# Reshaping a minibinder against a DUF3293 protein from Thalassotalea

We began with an 82-residue minibinder that had no dependable place on its target, a DUF3293 domain-containing protein from Thalassotalea. The structures and binding effects you will meet here all came from computation, and none was measured.

Here is the target, possibly a single domain of that protein: MSKQLSPQLMKIYQDTLYQVTINNETFPIELGESEGALHLWLQQQGVYAAALISAYNPYSEKLSEEENLKADNNLQSELKETGYQFHCGQGQSPSGDWIEPSVLVLNIDRRNACLLAQKYRQNAFVFLFSTPSHTLSEIVVSEE

And here is the starting binder: KKFTPKQVDRIFVLLAEVLMDLRDEPEVYKRLSKKLRNLTKMSAEEVKKLVAEIMEVYRKKTGDDDAEEFEEIEDEIRKVLQ

Here is the predicted structure of the unmutated complex.
């Protein structure tokens, strides 16, 4: 089976509005380089890398809410068992007609984030890399 | 003297990647993470000392299993700090 991300699907990921909620405060996750509030928080907490990963709708195939919640619970349980700290987040269409719950996993490297996304059959995820100068957030195709 | 911001960013990346492999030792991870957060305020000598500390902890944890990876990281650090 060919696992290629079409230009149309990539554009959907690029146009999606990403965010994370930490201690009841919501932070946008801005693609590209950022020195905004999330960057400052990540630096203050000593977070060097993070990944926004969803367990919803594997391979963009719409599942029931019950199935998606089960997958999300499995993801969160796995993160707890492996000792990752994480926070709830989401992706939302610019029009607001869909929202996809996700988790921001803290201090996970790119390789492990790819493996995690592959396990939950996600086409792509957002990877954040935080240095003192900025946080770079990029769409990563899981099958790379 | 201090390293340039570009050198500091690059060394931060390398050390952070090493430090993420130490997450399963939470007290070591917490201690070294605190030091790494202050990297931008360190003199060149303080940076070199932190590099040596982190890489020694990494070497002890990984032992012989990742000897090639250890040397690759050491080489990259050396190039950055020239």
């Amino acid at each position: 089976m060919s696992k290629q991300l079409s230009p149309q699907l990539m554009k959907i990921y690029q146009d999606t509005l990403y965010q994370v909620t930490i201690n009841n405060e919501t932070f946008p996750i801005e693609l590209g380089e950022s020195e905004g509030a999330l960057h400052l928080w990540l630096q203050q907490q000593g977070v060097y890398a993070a990944a926004l990963i969803s367990a919803y709708n594997p391979y963009s195939e719409k599942l029931s809410e019950e199935e998606n919640l089960k997958a999300d619970n499995n993801l969160q349980s796995e993160l707890k068992e492996t000792g990752y700290q994480f926070h709830c987040g989401q992706g939302q269409s610019p029009s607001g007609d869909w929202i996809e719950p996700s988790v921001l996993v803290l201090n996970i490297d790119r390789r492990n984030a790819c493996l995690l996304a592959q396990k939950y059959r996600q086409n792509a995820f957002v990877f954040l890399f935080s240095t003192p100068s900025h946080t770079l957030s990029e769409i990563v195709v899981s099958e790379e | 003297k201090k390293f340039t911001p570009k050198q500091v960013d690059r060394i931060f990346v390398l050390l952070a990647e090493v430090l993420m492999d130490l997450r399963d030792e939470p007290e070591v991870y917490k201690r070294l993470s605190k030091k790494l957060r202050n990297l931008t305020k360190m003199s060149a000598e303080e940076v070199k000392k932190l590099v040596a500390e982190i890489m020694e902890v990494y070497r002890k944890k990984t032992g012989d299993d990742d000897a090639e990876e250890f040397e690759e990281i050491e080489d990259e650090i050396r190039k950055v700090l020239q």

Each mutant carried one substitution and was compared with the template, meaning the best design up to that point.

## Arginine 37 to isoleucine

When we put isoleucine in place of the binder's Arg37, predicted affinity fell. This traded a long, charged side chain on the second helix for a branched hydrophobic one. Neither design had a trustworthy position on the target, so contacts could not explain the drop.

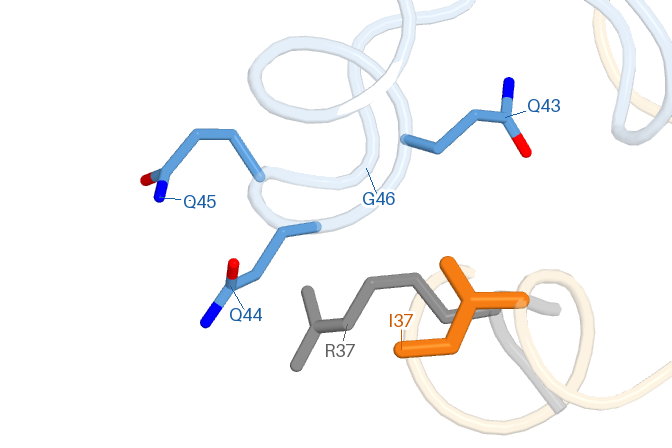
Arginine 37 to isoleucine near the target's Gln44, Gln45 and Gly46, with the old side chain gray, the new one orange and target residues blue. The close-ups each come from a single predicted structure, whose polar contacts are dashed; some don't hold up in repeat predictions, and the text doesn't count them.

## Arginine 23 to phenylalanine

Arginine 23 to phenylalanine gave a predicted loss of affinity. The substitution removed a positive charge from the loop between the binder's first two helices and added an aromatic ring. Docking was uncertain before and after, leaving no interaction to blame.

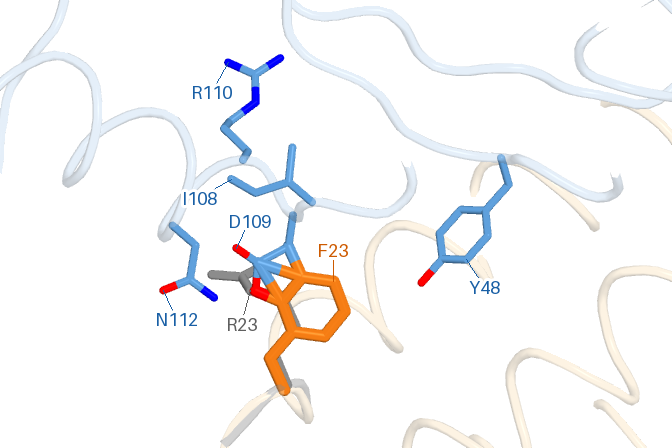
Arginine 23 to phenylalanine near the target's Tyr48, Asp109 and Arg110, with the old binder laid onto the new pose.

## Aspartate 21 to valine

The affinity of the aspartate 21 to valine mutant was estimated to be lower than the template's. Valine generally suits a helix poorly, which may have mattered here in the first helix, but neither model gave us a reliable interface to inspect.

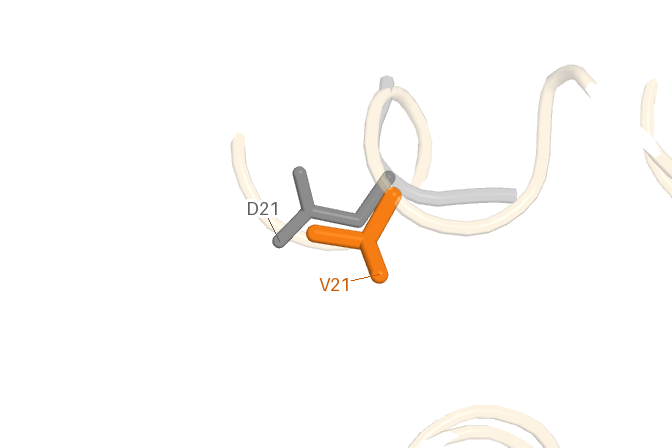
Aspartate 21 to valine, with the old binder laid onto the new pose and no target residue close enough to draw.

## Phenylalanine 12 to alanine

Where we changed phenylalanine 12 to alanine, computed affinity slipped. A large ring on the first helix had shrunk to a methyl group. With both designs still unsettled on the target, we could not tell what that ring had been touching.

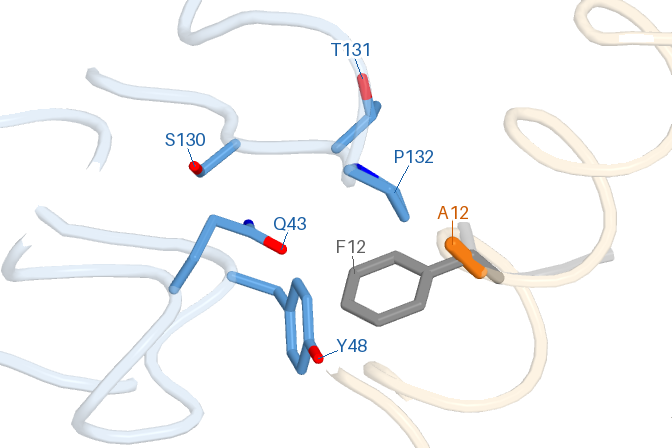
Phenylalanine 12 to alanine near the target's Tyr48, Thr131 and Pro132.

## Methionine 20 to leucine

Next came methionine 20 to leucine, which enhanced predicted binding. The binder now took up a well-defined position, with Leu20, on the first helix, lying against the target's Asn107 and Asp109. Leucine is hydrophobic like methionine but branched and less flexible, so it plausibly offered a firmer shape to rest against them. This mutant became the template.

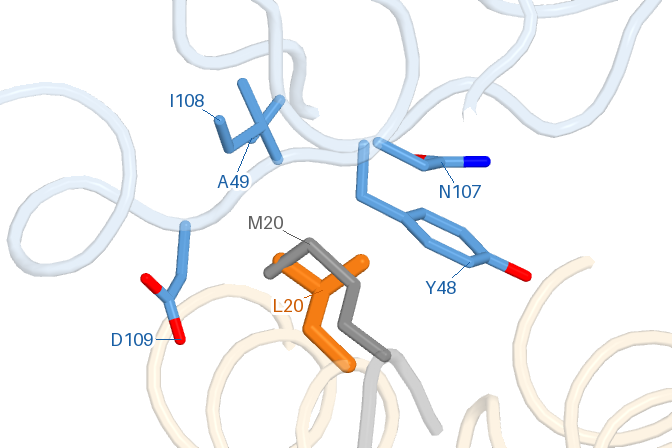
Methionine 20 to leucine beside the target's Tyr48, Asn107 and Asp109.

## Leucine 20 to glutamate

The leucine 20 to glutamate form was predicted to grip the target far less tightly. Leu20 had nestled against the target's Asn107 and Asp109, whereas the mutant could not be placed with confidence. You can see a likely reason: glutamate would bring a negative charge up to an aspartate while giving up hydrophobic surface.

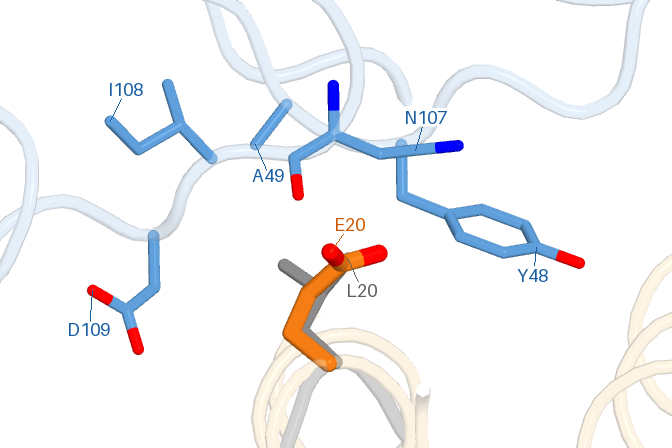
Leucine 20 to glutamate near the target's Asn107 and Asp109, with the mutant laid onto the earlier design's pose.

## Arginine 23 to tyrosine

With tyrosine in place of arginine 23, modelled affinity dropped. In the template, this loop arginine lay against the target's Tyr84 and Asn107, and the mutant lost that clear arrangement. Like phenylalanine earlier, a rigid ring seemed a poor stand-in for a flexible, charged chain, even with a hydroxyl added.

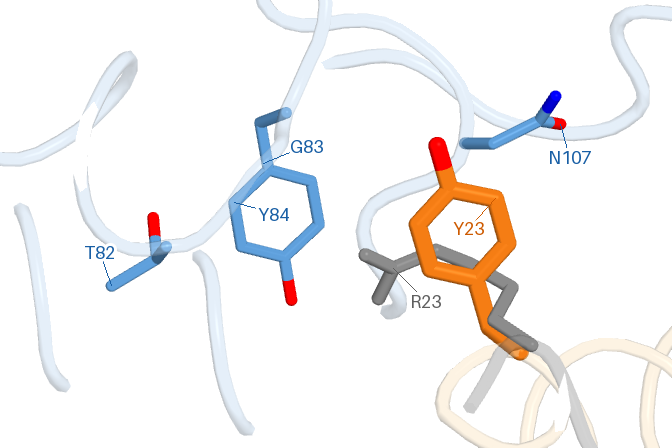
Arginine 23 to tyrosine near the target's Gly83, Tyr84 and Asn107.

## Arginine 23 to valine

Arginine 23 to valine brought a large predicted loss, and the binder's position became uncertain. Valine was probably too short to reach the target's Tyr84 and Asn107 as arginine had, and it offered no polar tip.

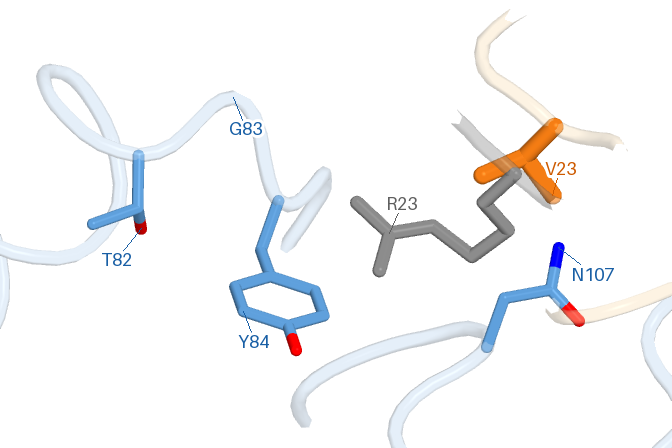
Arginine 23 to valine beside the target's Thr82, Gly83, Tyr84 and Asn107.

## Alanine 16 to arginine

For alanine 16 to arginine, estimated affinity was far below the template's. Ala16, on the first helix, had tucked its methyl group against the target's Tyr48 and Phe129. The mutant had no convincing fit, which suggested that the space by those rings could not take a long, charged side chain.

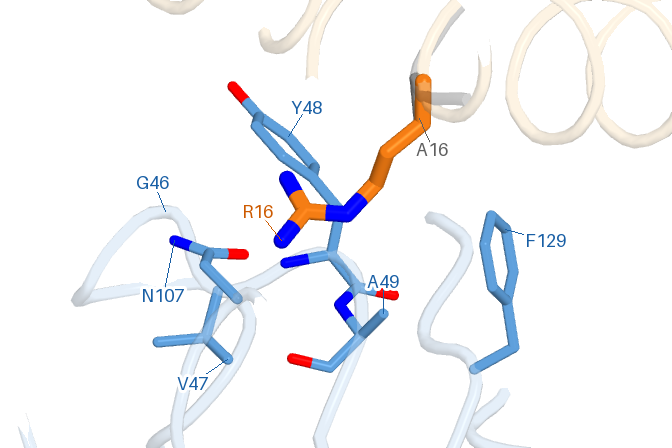
Alanine 16 to arginine near the target's Tyr48 and Phe129, with the mutant laid onto the earlier design's pose.

## Serine 33 to leucine

Where serine 33 became leucine, predicted affinity plunged. From the second helix, Ser33 had pressed against the target's Tyr48 and hydrogen-bonded to it through both backbone and side chain. The mutant's docking was unreliable. Leucine lacked the hydroxyl, and its bulk may also have held the helix away from the tyrosine.

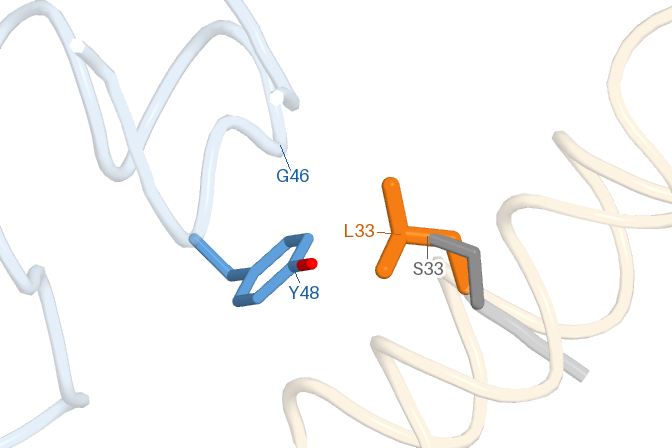
Serine 33 to leucine beside the target's Gly46 and Tyr48.

## Phenylalanine 12 to leucine

We then examined phenylalanine 12 to leucine, and it greatly diminished computed binding. The template's ring had rested on the target's Tyr48, Thr131 and Pro132, but with leucine no secure arrangement emerged. Flat rings pack well against tyrosine and proline, so being hydrophobic was apparently not enough here.

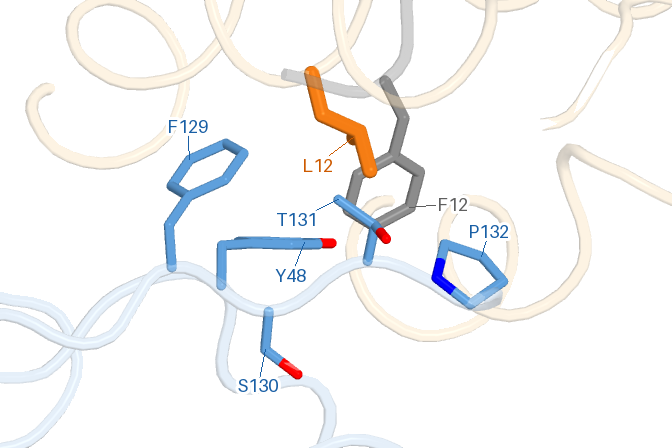
Phenylalanine 12 to leucine near the target's Tyr48, Thr131 and Pro132.

## Arginine 37 to lysine

The arginine 37 to lysine form was expected to hold the target about as tightly as the template did. Arg37 had only grazed the target's Gln44, Gln45, Gly46 and Tyr48. Lysine made a hydrogen bond to the Gln44 backbone, while the binder's Leu20 lost touch with the target's Asp109. Perhaps those changes offset each other, and the template kept its arginine.

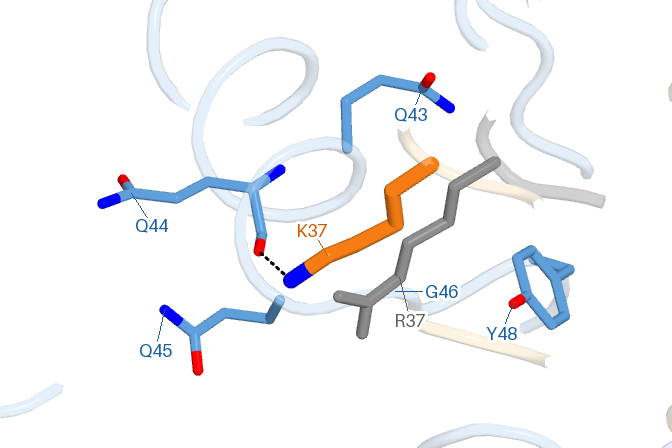
Arginine 37 to lysine near the target's Gln44, Gln45, Gly46 and Tyr48.

## Phenylalanine 12 to isoleucine

When isoleucine replaced phenylalanine 12, predicted affinity fell steeply. The ring's fit against the target's Tyr48, Thr131 and Pro132 gave way to an ill-defined complex. As with leucine, a smaller, nonaromatic side chain presumably could not cover that patch.

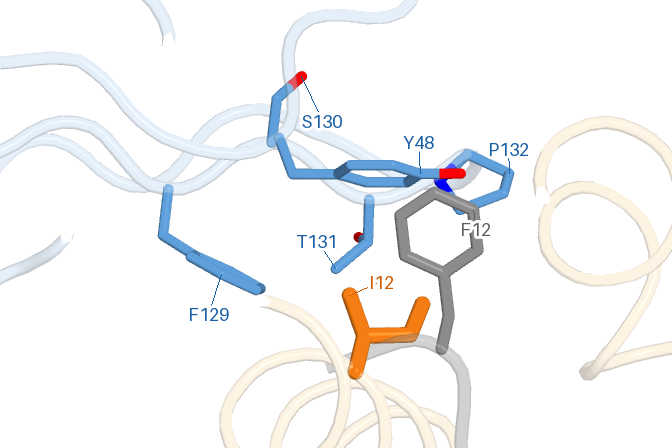
Phenylalanine 12 to isoleucine beside the target's Tyr48, Thr131 and Pro132.

## Arginine 23 to alanine

Arginine 23 to alanine meant a heavy loss of modelled affinity. Alanine removed nearly all of the side chain that had met the target's Tyr84 and Asn107, and the binder no longer docked convincingly. Rings and short side chains had both fared worse here, suggesting a need for arginine's combination of reach, flexibility and charge.

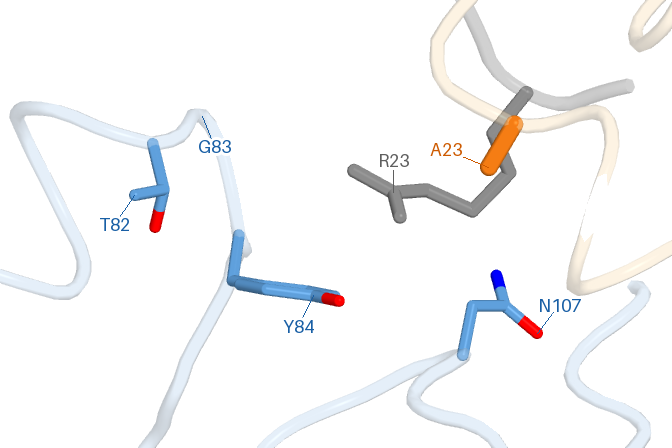
Arginine 23 to alanine near the target's Gly83, Tyr84 and Asn107.

## Serine 33 to phenylalanine

The serine 33 to phenylalanine mutant's affinity was estimated to be much lower than the template's. You might have hoped for ring stacking with the target's Tyr48, but serine's close, hydrogen-bonded contact was replaced by no dependable fit at all. As with leucine, crowding, the missing hydroxyl or both could have been responsible.

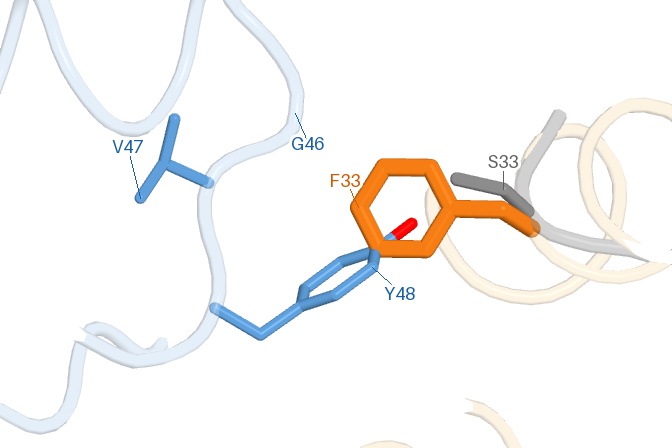
Serine 33 to phenylalanine near the target's Gly46, Val47 and Tyr48, with the mutant laid onto the earlier design's pose.

## Phenylalanine 12 to tryptophan

Where phenylalanine 12 became tryptophan, predicted affinity climbed sharply. Trp12 kept the packing against the target's Tyr48, Thr131 and Pro132 and added a hydrogen bond to the backbone of Ser130. Elsewhere, the binder's Arg37 gained a hydrogen bond to the target's Gln44 backbone.

Tryptophan has a broader ring system than phenylalanine, with an NH that can donate to a carbonyl. That seemed to suit a patch where alanine, leucine and isoleucine had all fallen short. This mutant, carrying Leu20 and Trp12, became the template.

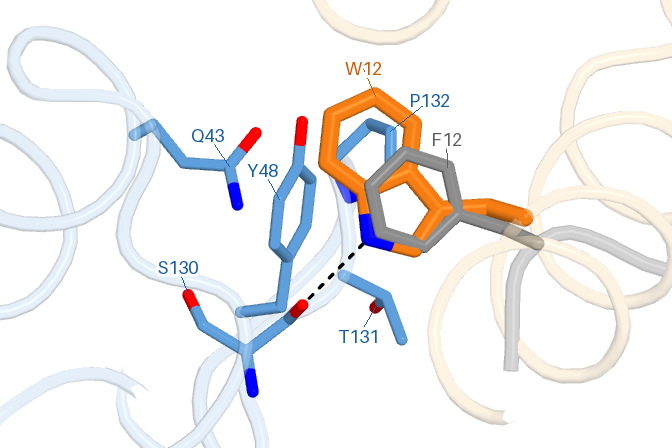
Phenylalanine 12 to tryptophan beside the target's Tyr48, Ser130, Thr131 and Pro132.

## Valine 13 to isoleucine

We examined valine 13 to isoleucine and found predicted binding essentially unaffected. Val13, on the first helix, leaned on the target's Phe129, and the longer isoleucine reached Thr131 as well. That extra contact brought no clear benefit, so valine stayed.

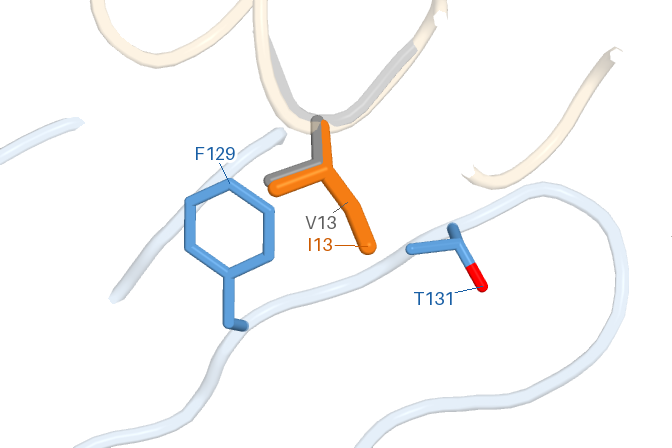
Valine 13 to isoleucine beside the target's Phe129 and Thr131.

## The resulting design and what this target wants

The best design carried methionine 20 to leucine and phenylalanine 12 to tryptophan. It had a confidently modelled interface and far better predicted binding than the starting binder.

Its sequence was: KKFTPKQVDRIWVLLAEVLLDLRDEPEVYKRLSKKLRNLTKMSAEEVKKLVAEIMEVYRKKTGDDDAEEFEEIEDEIRKVLQ

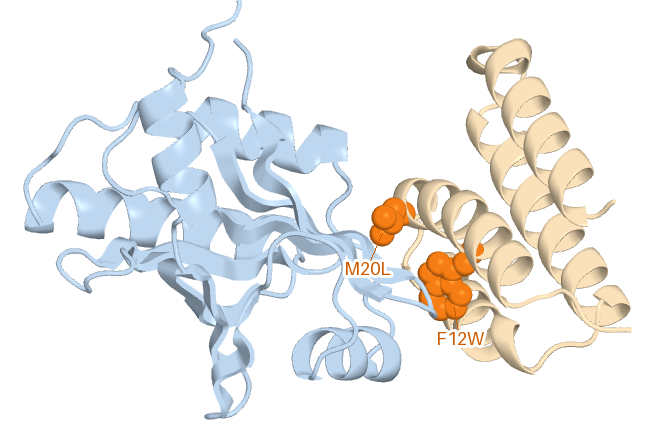
The whole final complex, with the target pale blue, the binder pale orange and the side chains that differ from the start as orange spheres.

So what should you take away? The modelled interface centred on the target's Tyr48, which met the binder's Trp12, Ala16, Leu19, Ser33 and Leu36. Around it, the binder's Val13 and Glu17 rested on the target's Phe129, and Thr40 rested on Pro132. The binder's Asp9 hydrogen-bonded to the target's Ser133, as did Tyr29 to Asn107, though neither was varied.

The predictions favored a large aromatic at binder position 12, best of all tryptophan with its bond to the target's Ser130 backbone. They favored leucine at 20, against Asn107 and Asp109, and arginine at 23, which in the final model lay on Tyr84 and Asn107 and hydrogen-bonded to the Gly83 backbone. Close to Tyr48 they favored small residues, alanine at 16 and serine at 33. There was some freedom at 37, for arginine or lysine, and at 13, for valine or isoleucine.

They disfavored aliphatic side chains at 12, bulk at 16 or 33, rings or short side chains at 23, and a negative charge at 20. The binder's Asp21 remained near the like charge of the target's Asp109, but its only replacement, valine, had fared worse before the binder had a settled position, so that site stayed an open question.